# Reading a minibinder interface, mutant by mutant

Our target is an amidinotransferase from Cytophagia.

Target sequence: MLKLNIRNETHPLRAVILGIADDMGPALDINPVSKFHMDNGSYPTEAIIKEELLTVQQALESEGIKVYRPENIPNTEQIFVRDIGFVIDETFVVANMKEPVRQKEIKGIETLLDEINPESILRLPKDATIEGGDVVLYNDHIFVGISKRTNNAGFEFIRQAFPHKKVHALPLVVNDDPATNILHLDCAFQPVGTSSAILYEEGFLTTPEIIHELFQPNELIHVNREEKQRMFPNIFSIAPDLVLVEEQFTELIEALQKRGIRSIKTRYSETSKLSGLLRCSTLPLFRHHTTG

Starting binder: GSDDDDEDNARDDALVEEVWDVVQEFENKTKDDPEAAAEAEKKRRKVNKFLVELLNTKDQEIRKELEENIEDILEAIR

Co-folded model of the target and the binder:
């Protein structure tokens, strides 16, 4: 009943899951950015996060997109649904999440999973961890970030499950410094439009040669460390020429506009304090496939 | 996969964690000495290059050579 079709990051979006902030539970120390805001008393309230998510829902629905929401799980943060699963082609891959506190989040979408053909659902072996924020698609390529959340066994599972795709491991910079640490690949690399990408090159352990093979220099929108800390790459495309973007990212909005990519400016700054932004809050289910 | 593939994955995962930890500690120890910091940067670039190559190849002879090279660098900077 529920149709799945995701072949890249930018094809025209028709259906998506958007996270919820109901009954989030206590603040959690599971990444350096969240820890910073907990320590400094700037952690966002549930109310402001719900307001920001409502604005995103309204923007998506005004574009004719079907928006699904998880069912509430008591005392559970369910904002960053990108991580709990991901769609490649017609297949829903259920994430195997690293942090135990997040492992129950998939239950919030069990009703949606029941509407998917069971043969189109993949689950990973116990020791293979992967989160959707580490999975980025570009044409017949799948990029898998190797991070604290996604390990090599998770990458190998994806490579074996999709033998018709070119699957690449991209090890990320992981350390205790929130200024340089990369939580997920989608904080360092994001295809946009038909042939462009946002790139924070210092987020990778070494030069990501495959990205430079696929994108010409003028097709890359480079971001600096400050822009990475604000998560400039974590935008959400709803069409090749239209993206949701944090309204304060003026330089990124201008760079996108110069490439013919329009921006829906959204207020998401409070939610972003939880170390996730627009891509992290969305799990696309269906995009129209184009031949070009 | 096979028991051999599972062992490779486990070994690769452990090595990635070790590279992250050992390189971070070495850079922290050397950051206040420009000559030591420049040498640390060279070691970091080299070990990271070998690690990325390791994770993206299935050739077992090449993998063994890369593992040895990585472990040699880690031992030298530990």
């Amino acid at each position: 009943m529920l149709k799945l079709n995701i072949r890249n990051e930018t094809h025209p979006l028709r259906a998506v899951i958007l996270g919820i902030a109901d009954d989030m539970g206590p603040a959690l120390d599971i990444n350096p950015v969240s820890k910073f805001h907990m320590d400094n008393g700037s952690y966002p309230t549930e109310a402001i996060i719900k307001e920001e998510l409502l604005t995103v829902q309204q923007a998506l629905e005004s574009e004719g997109i079907k928006v699904y929401r998880p069912e509430n799980i008591p005392n559970t943060e369910q904002i960053f649904v990108r991580d709990i699963g991901f769609v490649i082609d017609e297949t829903f891959v259920v994430a195997n999440m690293k942090e135990p506190v997040r492992q129950k989040e998939i239950k919030g979408i069990e009703t949606l999973l029941d509407e998917i053909n069971p043969e189109s659902i993949l689950r990973l072996p116990k020791d293979a961890t992967i989160e959707g924020g580490d999975v980025v698609l570009y044409n017949d390529h799948i990029f898998v970030g190797i991070s604290k959340r996604t390990n090599n066994a998770g990458f190998e599972f994806i490579r074996q499950a999709f033998p018709h795709k070119k699957v690449h491991a991209l090890p990320l910079v992981v350390n205790d410094d929130p200024a340089t640490n990369i939580l997920h690949l989608d904080c360092a690399f994001q295809p946009v439009g038909t042939s462009s990408a946002i790139l924070y090159e210092e987020g990778f352990l070494t030069t990501p040669e495959i990205i430079h093979e696929l994108f010409q220099p003028n097709e890359l929108i480079h971001v600096n460390r400050e822009e990475k800390q604000r998560m400039f790459p974590n935008i959400f495309s709803i069409a090749p020429d239209l993206v949701l973007v944090e309204e304060q990212f003026t330089e990124l909005i201008e760079a996108l506009q110069k490439r013919g990519i329009r921006s829906i400016k959204t207020r998401y700054s409070e939610t972003s304090k939880l170390s996730g932004l627009l891509r992290c809050s969305t799990l696309p289910l269906f995009r129209h496939h184009t031949t070009g | 996969g096979s028991d051999d593939d599972d062992e490779d994955n486990a070994r690769d995962d452990a090595l990635v964690e070790e590279v992250w930890d050992v390189v971070q500690e070495f850079e922290n120890k050397t950051k206040d000495d420009p000559e030591a910091a420049a040498e640390a940067e060279k070691k970091r670039r080299k070990v990271n290059k070998f690690l990325v190559e390791l994770l993206n190849t299935k050739d077992q002879e090449i993998r063994k050579e890369l593992e040895e090279n990585i472990e040699d660098i880690l031992e030298a900077i530990r």

Every structure here is computed rather than measured, and every effect comes from comparing predicted interfaces.

## 1. N56M and K58R

We begin with the binder's Asn56, on helix 2, which hydrogen-bonds to the backbone of target Ala169, and its loop residue Lys58, which forms a salt bridge with target Glu156 near Arg159. They become methionine and arginine.

The predicted effect is strongly negative. Arg58 keeps the salt bridge, while Met56 trades the hydrogen bond for contact with target Phe155. That lost bond is the likelier cause, though the mutations come together.

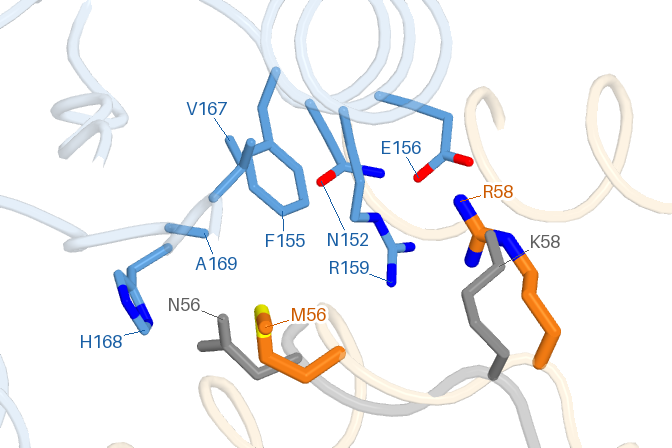
N56M and K58R near target Phe155, Glu156, Arg159 and Ala169, with old side chains gray, new ones orange and target residues blue. These views use one predicted model apiece and draw its polar contacts as dashes; the text counts only contacts that most of the models share.

## 2. K58I

Now change only the binder's Lys58, the partner of target Glu156, to isoleucine.

The effect is predicted to be very negative, and the binder can no longer be placed reliably. Perhaps a branched, greasy side chain is ill suited to a loop facing charged residues.

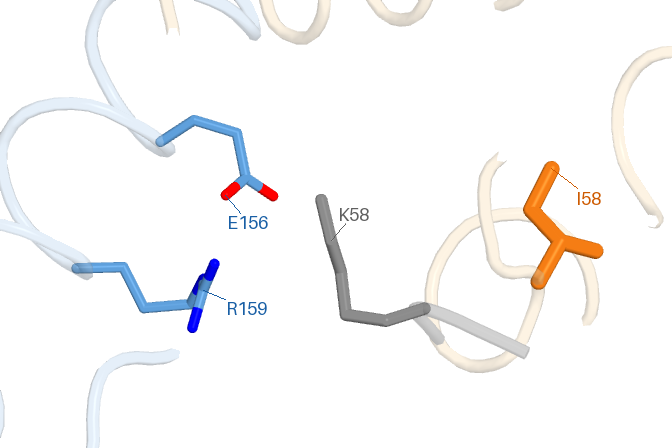
K58I overlaid on the earlier pose, beside target Glu156 and Arg159.

## 3. E17Q and L55M

On helix 1, binder Glu17 pairs with target Lys148; on helix 2, Leu55 rests against target Asn152 and Pro171. What happens with glutamine and methionine?

We get a large negative predicted effect and an uncertain binding position. One mutation removes a charge, the other reshapes a hydrophobic contact, and we cannot separate them.

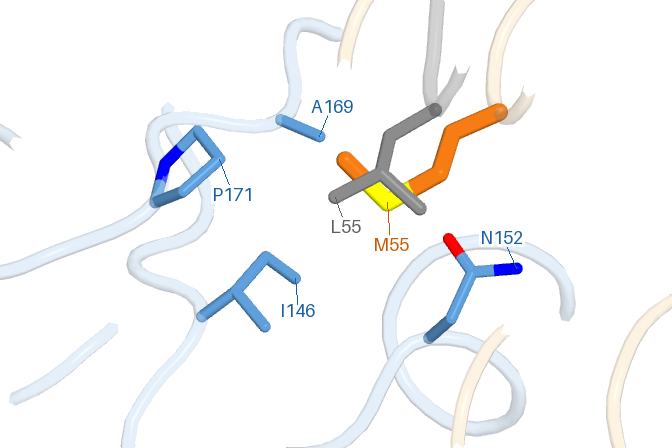
L55M among target Ile146, Asn152, Ala169 and Pro171.

## 4. R44P

The binder's Arg44, in helix 2, only grazes target Leu205. This mutant puts proline there.

Its predicted effect is sharply negative, with no dependable model of the complex. Proline lacks the backbone hydrogen that a helix uses, so it probably distorts helix 2.

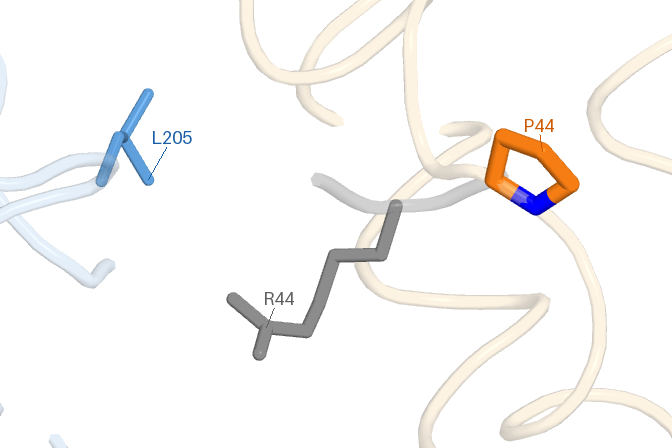
R44P superimposed on the earlier pose, next to target Leu205.

## 5. V16T

Still on the starting design, take Val16 in helix 1, which brushes target Ile146, and make it threonine.

Here the predicted effect is positive, and this becomes the best design so far. Thr16 hydrogen-bonds to target Asn152. Binder Asp13 gains a bond to that residue as Asn9 loses one, and binder Asn56 settles against target Ala169. Threonine plausibly works by offering a polar neighbor a hydroxyl within roughly valine's shape.

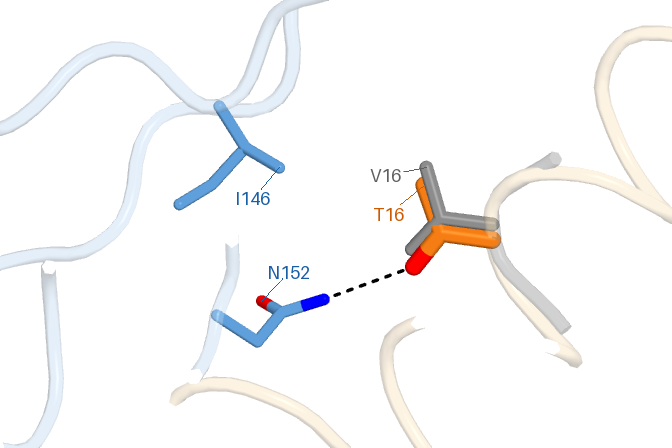
V16T with target Ile146 and Asn152.

## 6. D12Y and K58D

With Thr16 carried forward, binder Asp12 touches target Asn152 and bonds to it through its own backbone, while Lys58 lies against target Arg159. They become tyrosine and aspartate, respectively.

The pair has a negative predicted effect. Tyr12 keeps the contact without the bond, and Asp58 finds no lasting partner. The whole binder shifts, gaining some polar contacts but losing bonds from its Asp13 and Thr16 to target Asn152. That rearrangement may explain the cost.

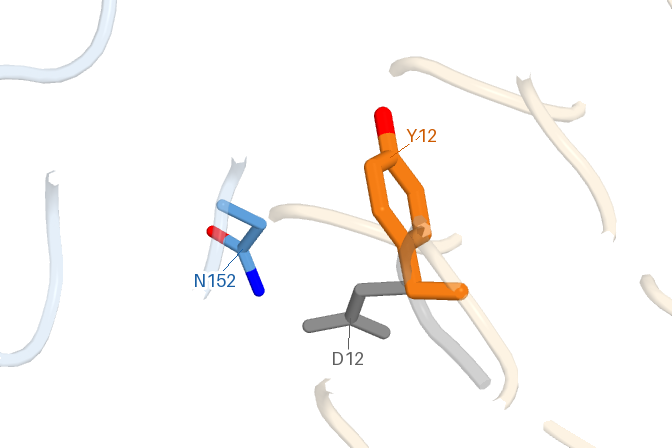
D12Y beside target Asn152.

## 7. D13N

Binder Asp13 sits against target Asn151 and Asn152, bonding to both the backbone and side chain of the latter. Suppose we substitute its neutral counterpart, asparagine.

Relative to the best design so far, the predicted effect is negative. Asn13 retains both bonds and loses only some packing on target Asn152, so the contacts offer little explanation.

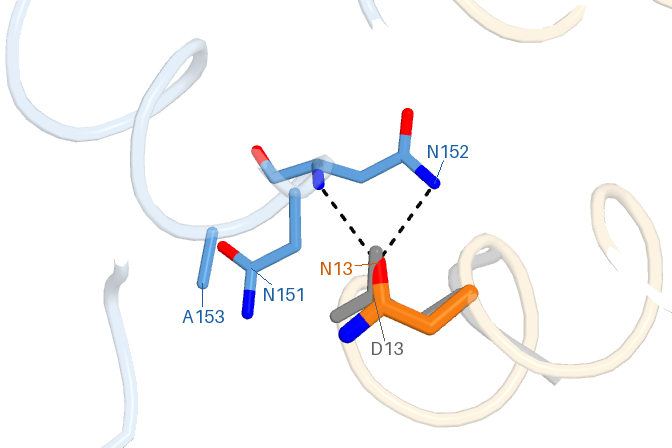
D13N facing target Asn151, Asn152 and Ala153.

## 8. D13Q and V52A

The same Asp13, bonded to target Asn152, now becomes glutamine. Alongside it, binder Val52, which touches target Pro171 and Thr206, becomes alanine.

Together they give a positive predicted effect, and we keep both. Gln13 preserves the bonds to target Asn152, Ala52 contacts only target Pro171, and binder Glu17 loses its salt bridge to target Lys148. Glutamine's reach or alanine's small size might let the helices seat better, but neither is tested alone.

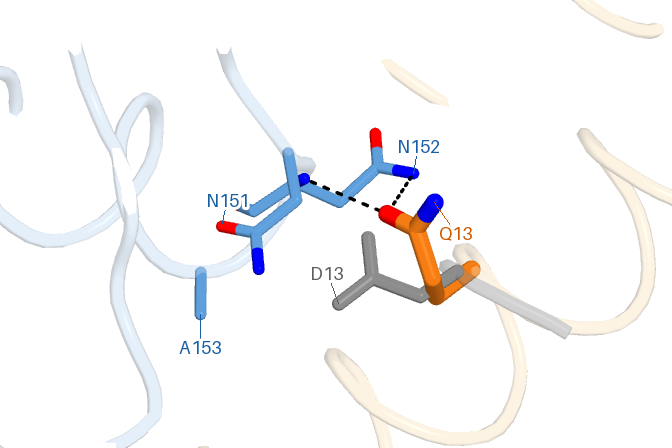
D13Q facing target Asn151, Asn152 and Ala153.

## 9. N56A

In our updated binder, Asn56 lies against target Ala169 and bonds to its backbone. We trim it to alanine.

The predicted effect is heavily negative, leaving the binder's placement unresolved. Because this mutation stands alone, it is good evidence that the amide matters, probably by anchoring helix 2 to the target's strand.

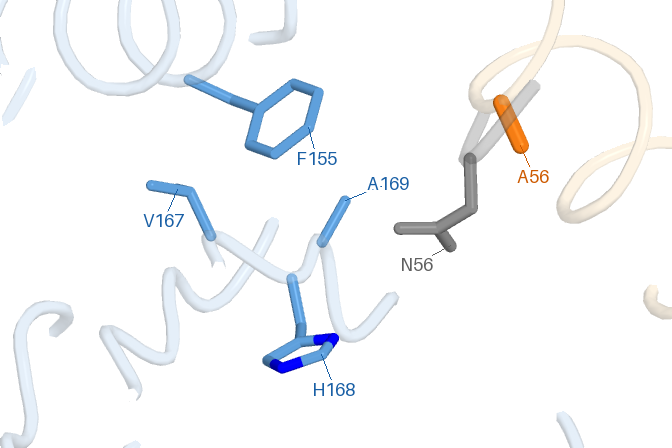
N56A near target Phe155, Val167, His168 and Ala169.

## 10. A52L and N56T

Next, leucine replaces binder Ala52, which rests on target Pro171, and threonine replaces Asn56, the partner of target Ala169.

This mutant's predicted effect is strongly negative, and no convincing arrangement emerges. Threonine may be too short to reproduce the hydrogen bond, or leucine may crowd the interface.

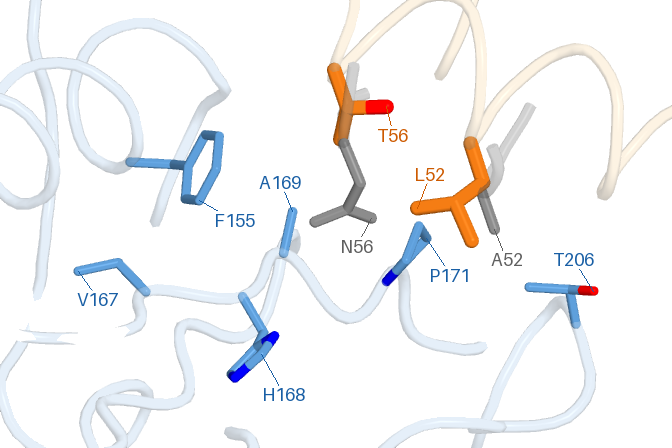
A52L and N56T with target Phe155, Ala169, Pro171 and Thr206.

## 11. Q24Y and K58G

Binder Gln24 touches Asn175 and hydrogen-bonds to Asp176 in a target loop, while binder Lys58 leans on target Arg159. Try tyrosine and glycine, respectively.

The predicted effect is about neutral, so the best design so far stands. Tyr24 keeps the Asn175 contact without the bonds, and Gly58 makes no consistent contact. Either those interactions matter little, or relief of repulsion from target Arg159 offsets their loss.

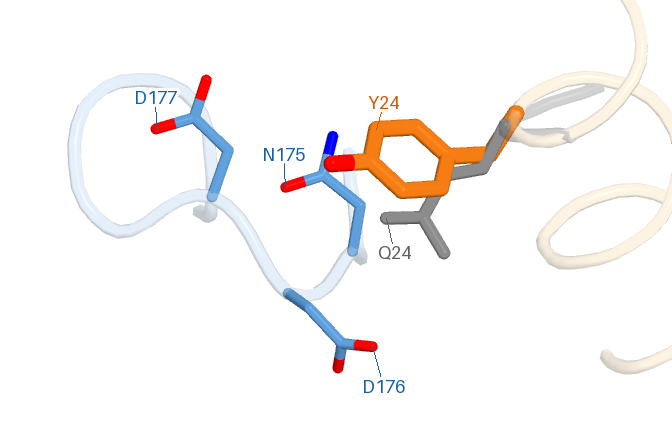
Q24Y beside target Asn175, Asp176 and Asp177.

## 12. Q24Y and N56S

Again tyrosine replaces binder Gln24, next to target Asn175 and Asp176. This time serine also replaces Asn56, which bonds to target Ala169.

Now the predicted effect is large and negative, with the docking in doubt. Since Q24Y was tolerated in the previous pairing, suspicion falls on serine, whose short side chain may not reach the target backbone.

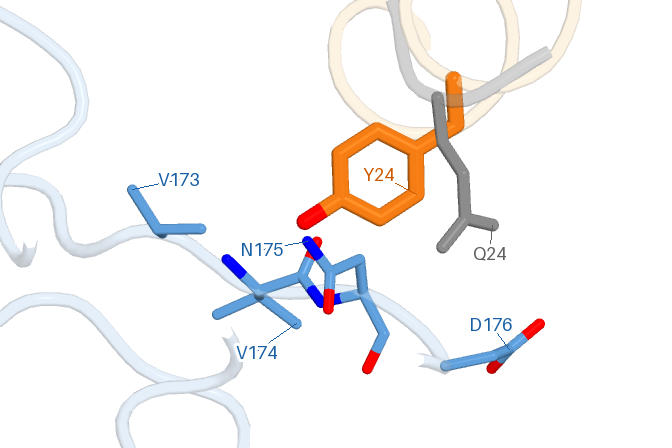
Q24Y overlaid on the earlier pose, with target Val173, Val174, Asn175 and Asp176.

## 13. Q13L and N56W

Consider the binder's amides at Gln13 and Asn56, which bond to target Asn152 and Ala169, respectively. They become leucine and tryptophan.

A severely negative effect is predicted, and we have no trustworthy contacts to inspect. Neither replacement can mimic an amide's hydrogen bonding, which is a plausible reason.

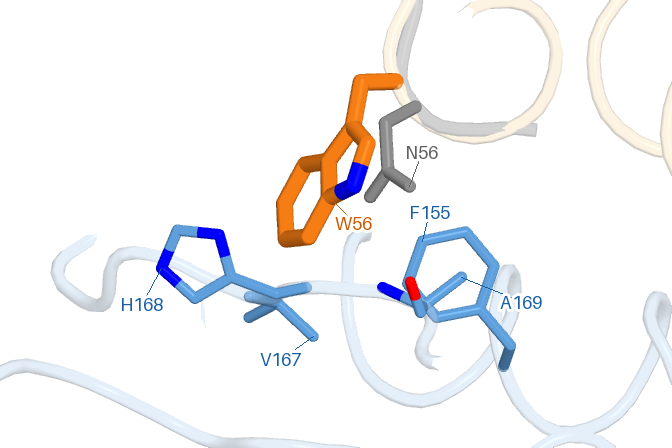
N56W superimposed on the earlier pose, near target Phe155, Val167, His168 and Ala169.

## 14. N48G and K58R

Binder Asn48 touches target Leu205 and bonds to its backbone; binder Lys58 sits against target Arg159. We make them glycine and arginine.

The predicted effect comes out positive, and both mutations carry forward. Arg58 forms a salt bridge with target Glu156 while staying against Arg159. Gly48 hardly meets the target, but binder Arg44 now presses on target Leu205 and bonds to the backbones of Phe204 and Leu205. Glycine may make room for Arg44, although the new salt bridge could equally account for the gain.

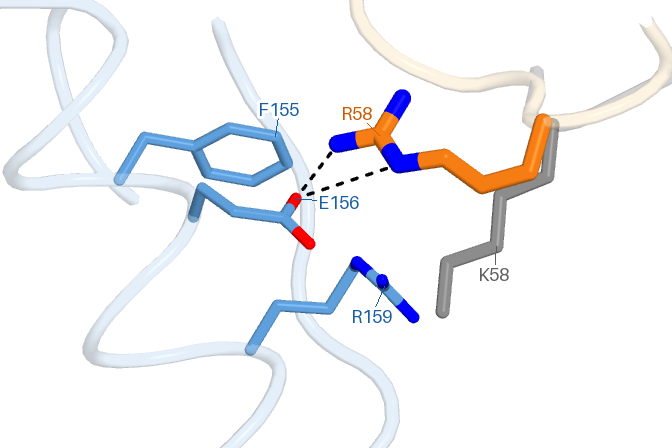
K58R with target Phe155, Glu156 and Arg159.

## 15. E41R and R44K

Besides those backbone bonds, binder Arg44 has a salt bridge with target Glu202, whose negative charge lies near binder Glu41. Let Glu41 become arginine and Arg44 lysine.

The predicted effect is essentially nil, and we keep neither. Arg41 has no stable partner, Lys44 retains only the contact with target Leu205, and binder Asp12 loses its bond to target Asn152. Removing the repulsion between glutamates might balance these losses.

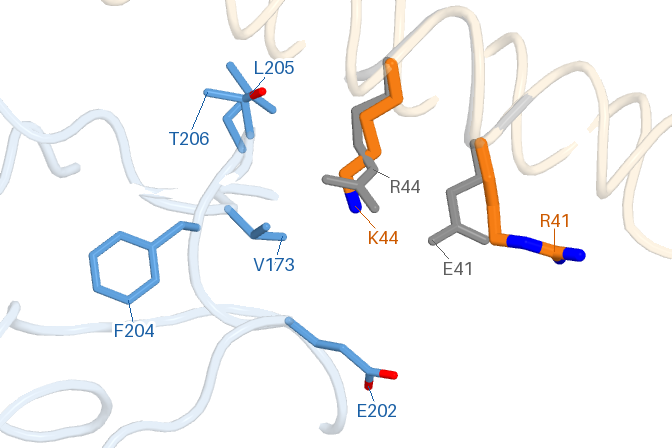
E41R and R44K near target Glu202, Phe204, Leu205 and Thr206.

## What this target wants

The best design overall is mutant 14, carrying D13Q, V16T, N48G, V52A and K58R. Against the start, the predicted effect is strongly positive, and the interface is modelled with confidence.

Final binder: GSDDDDEDNARDQALTEEVWDVVQEFENKTKDDPEAAAEAEKKRRKVGKFLAELLNTRDQEIRKELEENIEDILEAIR

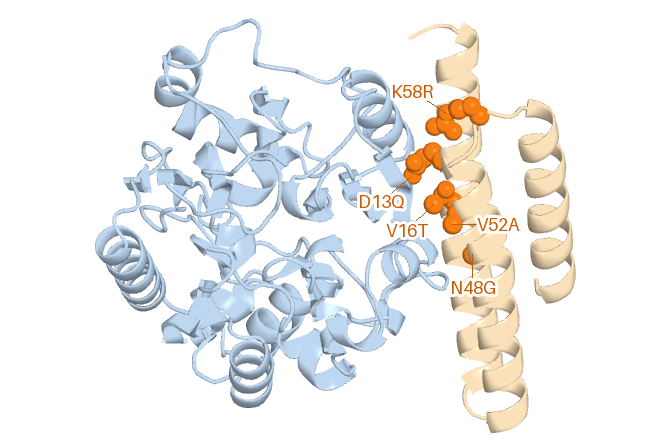
The final complex, with the target pale blue, the binder pale orange and side chains that differ from the start as orange spheres.

So what do the predictions favor? Most clearly, asparagine at binder position 56, bonding to the backbone of target Ala169: every mutant that replaces it fares far worse. On helix 1, they favor polar partners around target Asn152, namely Thr16, whose benefit is seen on its own, along with Asp12 and Gln13. Binder Trp20 covers target Ile146, Val174 and Leu205 and looks like a hydrophobic anchor, though it is never varied.

Along helix 2, the favored binder has leucines at 51 and 55 for packing, small residues at 48 and 52, and Arg44 reaching the backbone of target Phe204 and Leu205. In the following loop, Arg58 pairs with target Glu156. Remember that the gains at 13, 48, 52 and 58 arrive in pairs, so individual credit is uncertain.

The predictions argue against proline at binder position 44, isoleucine at 58 and asparagine at 13, and against combining E17Q with L55M or D12Y with K58D. Above all, they favor leaving Asn56 in place.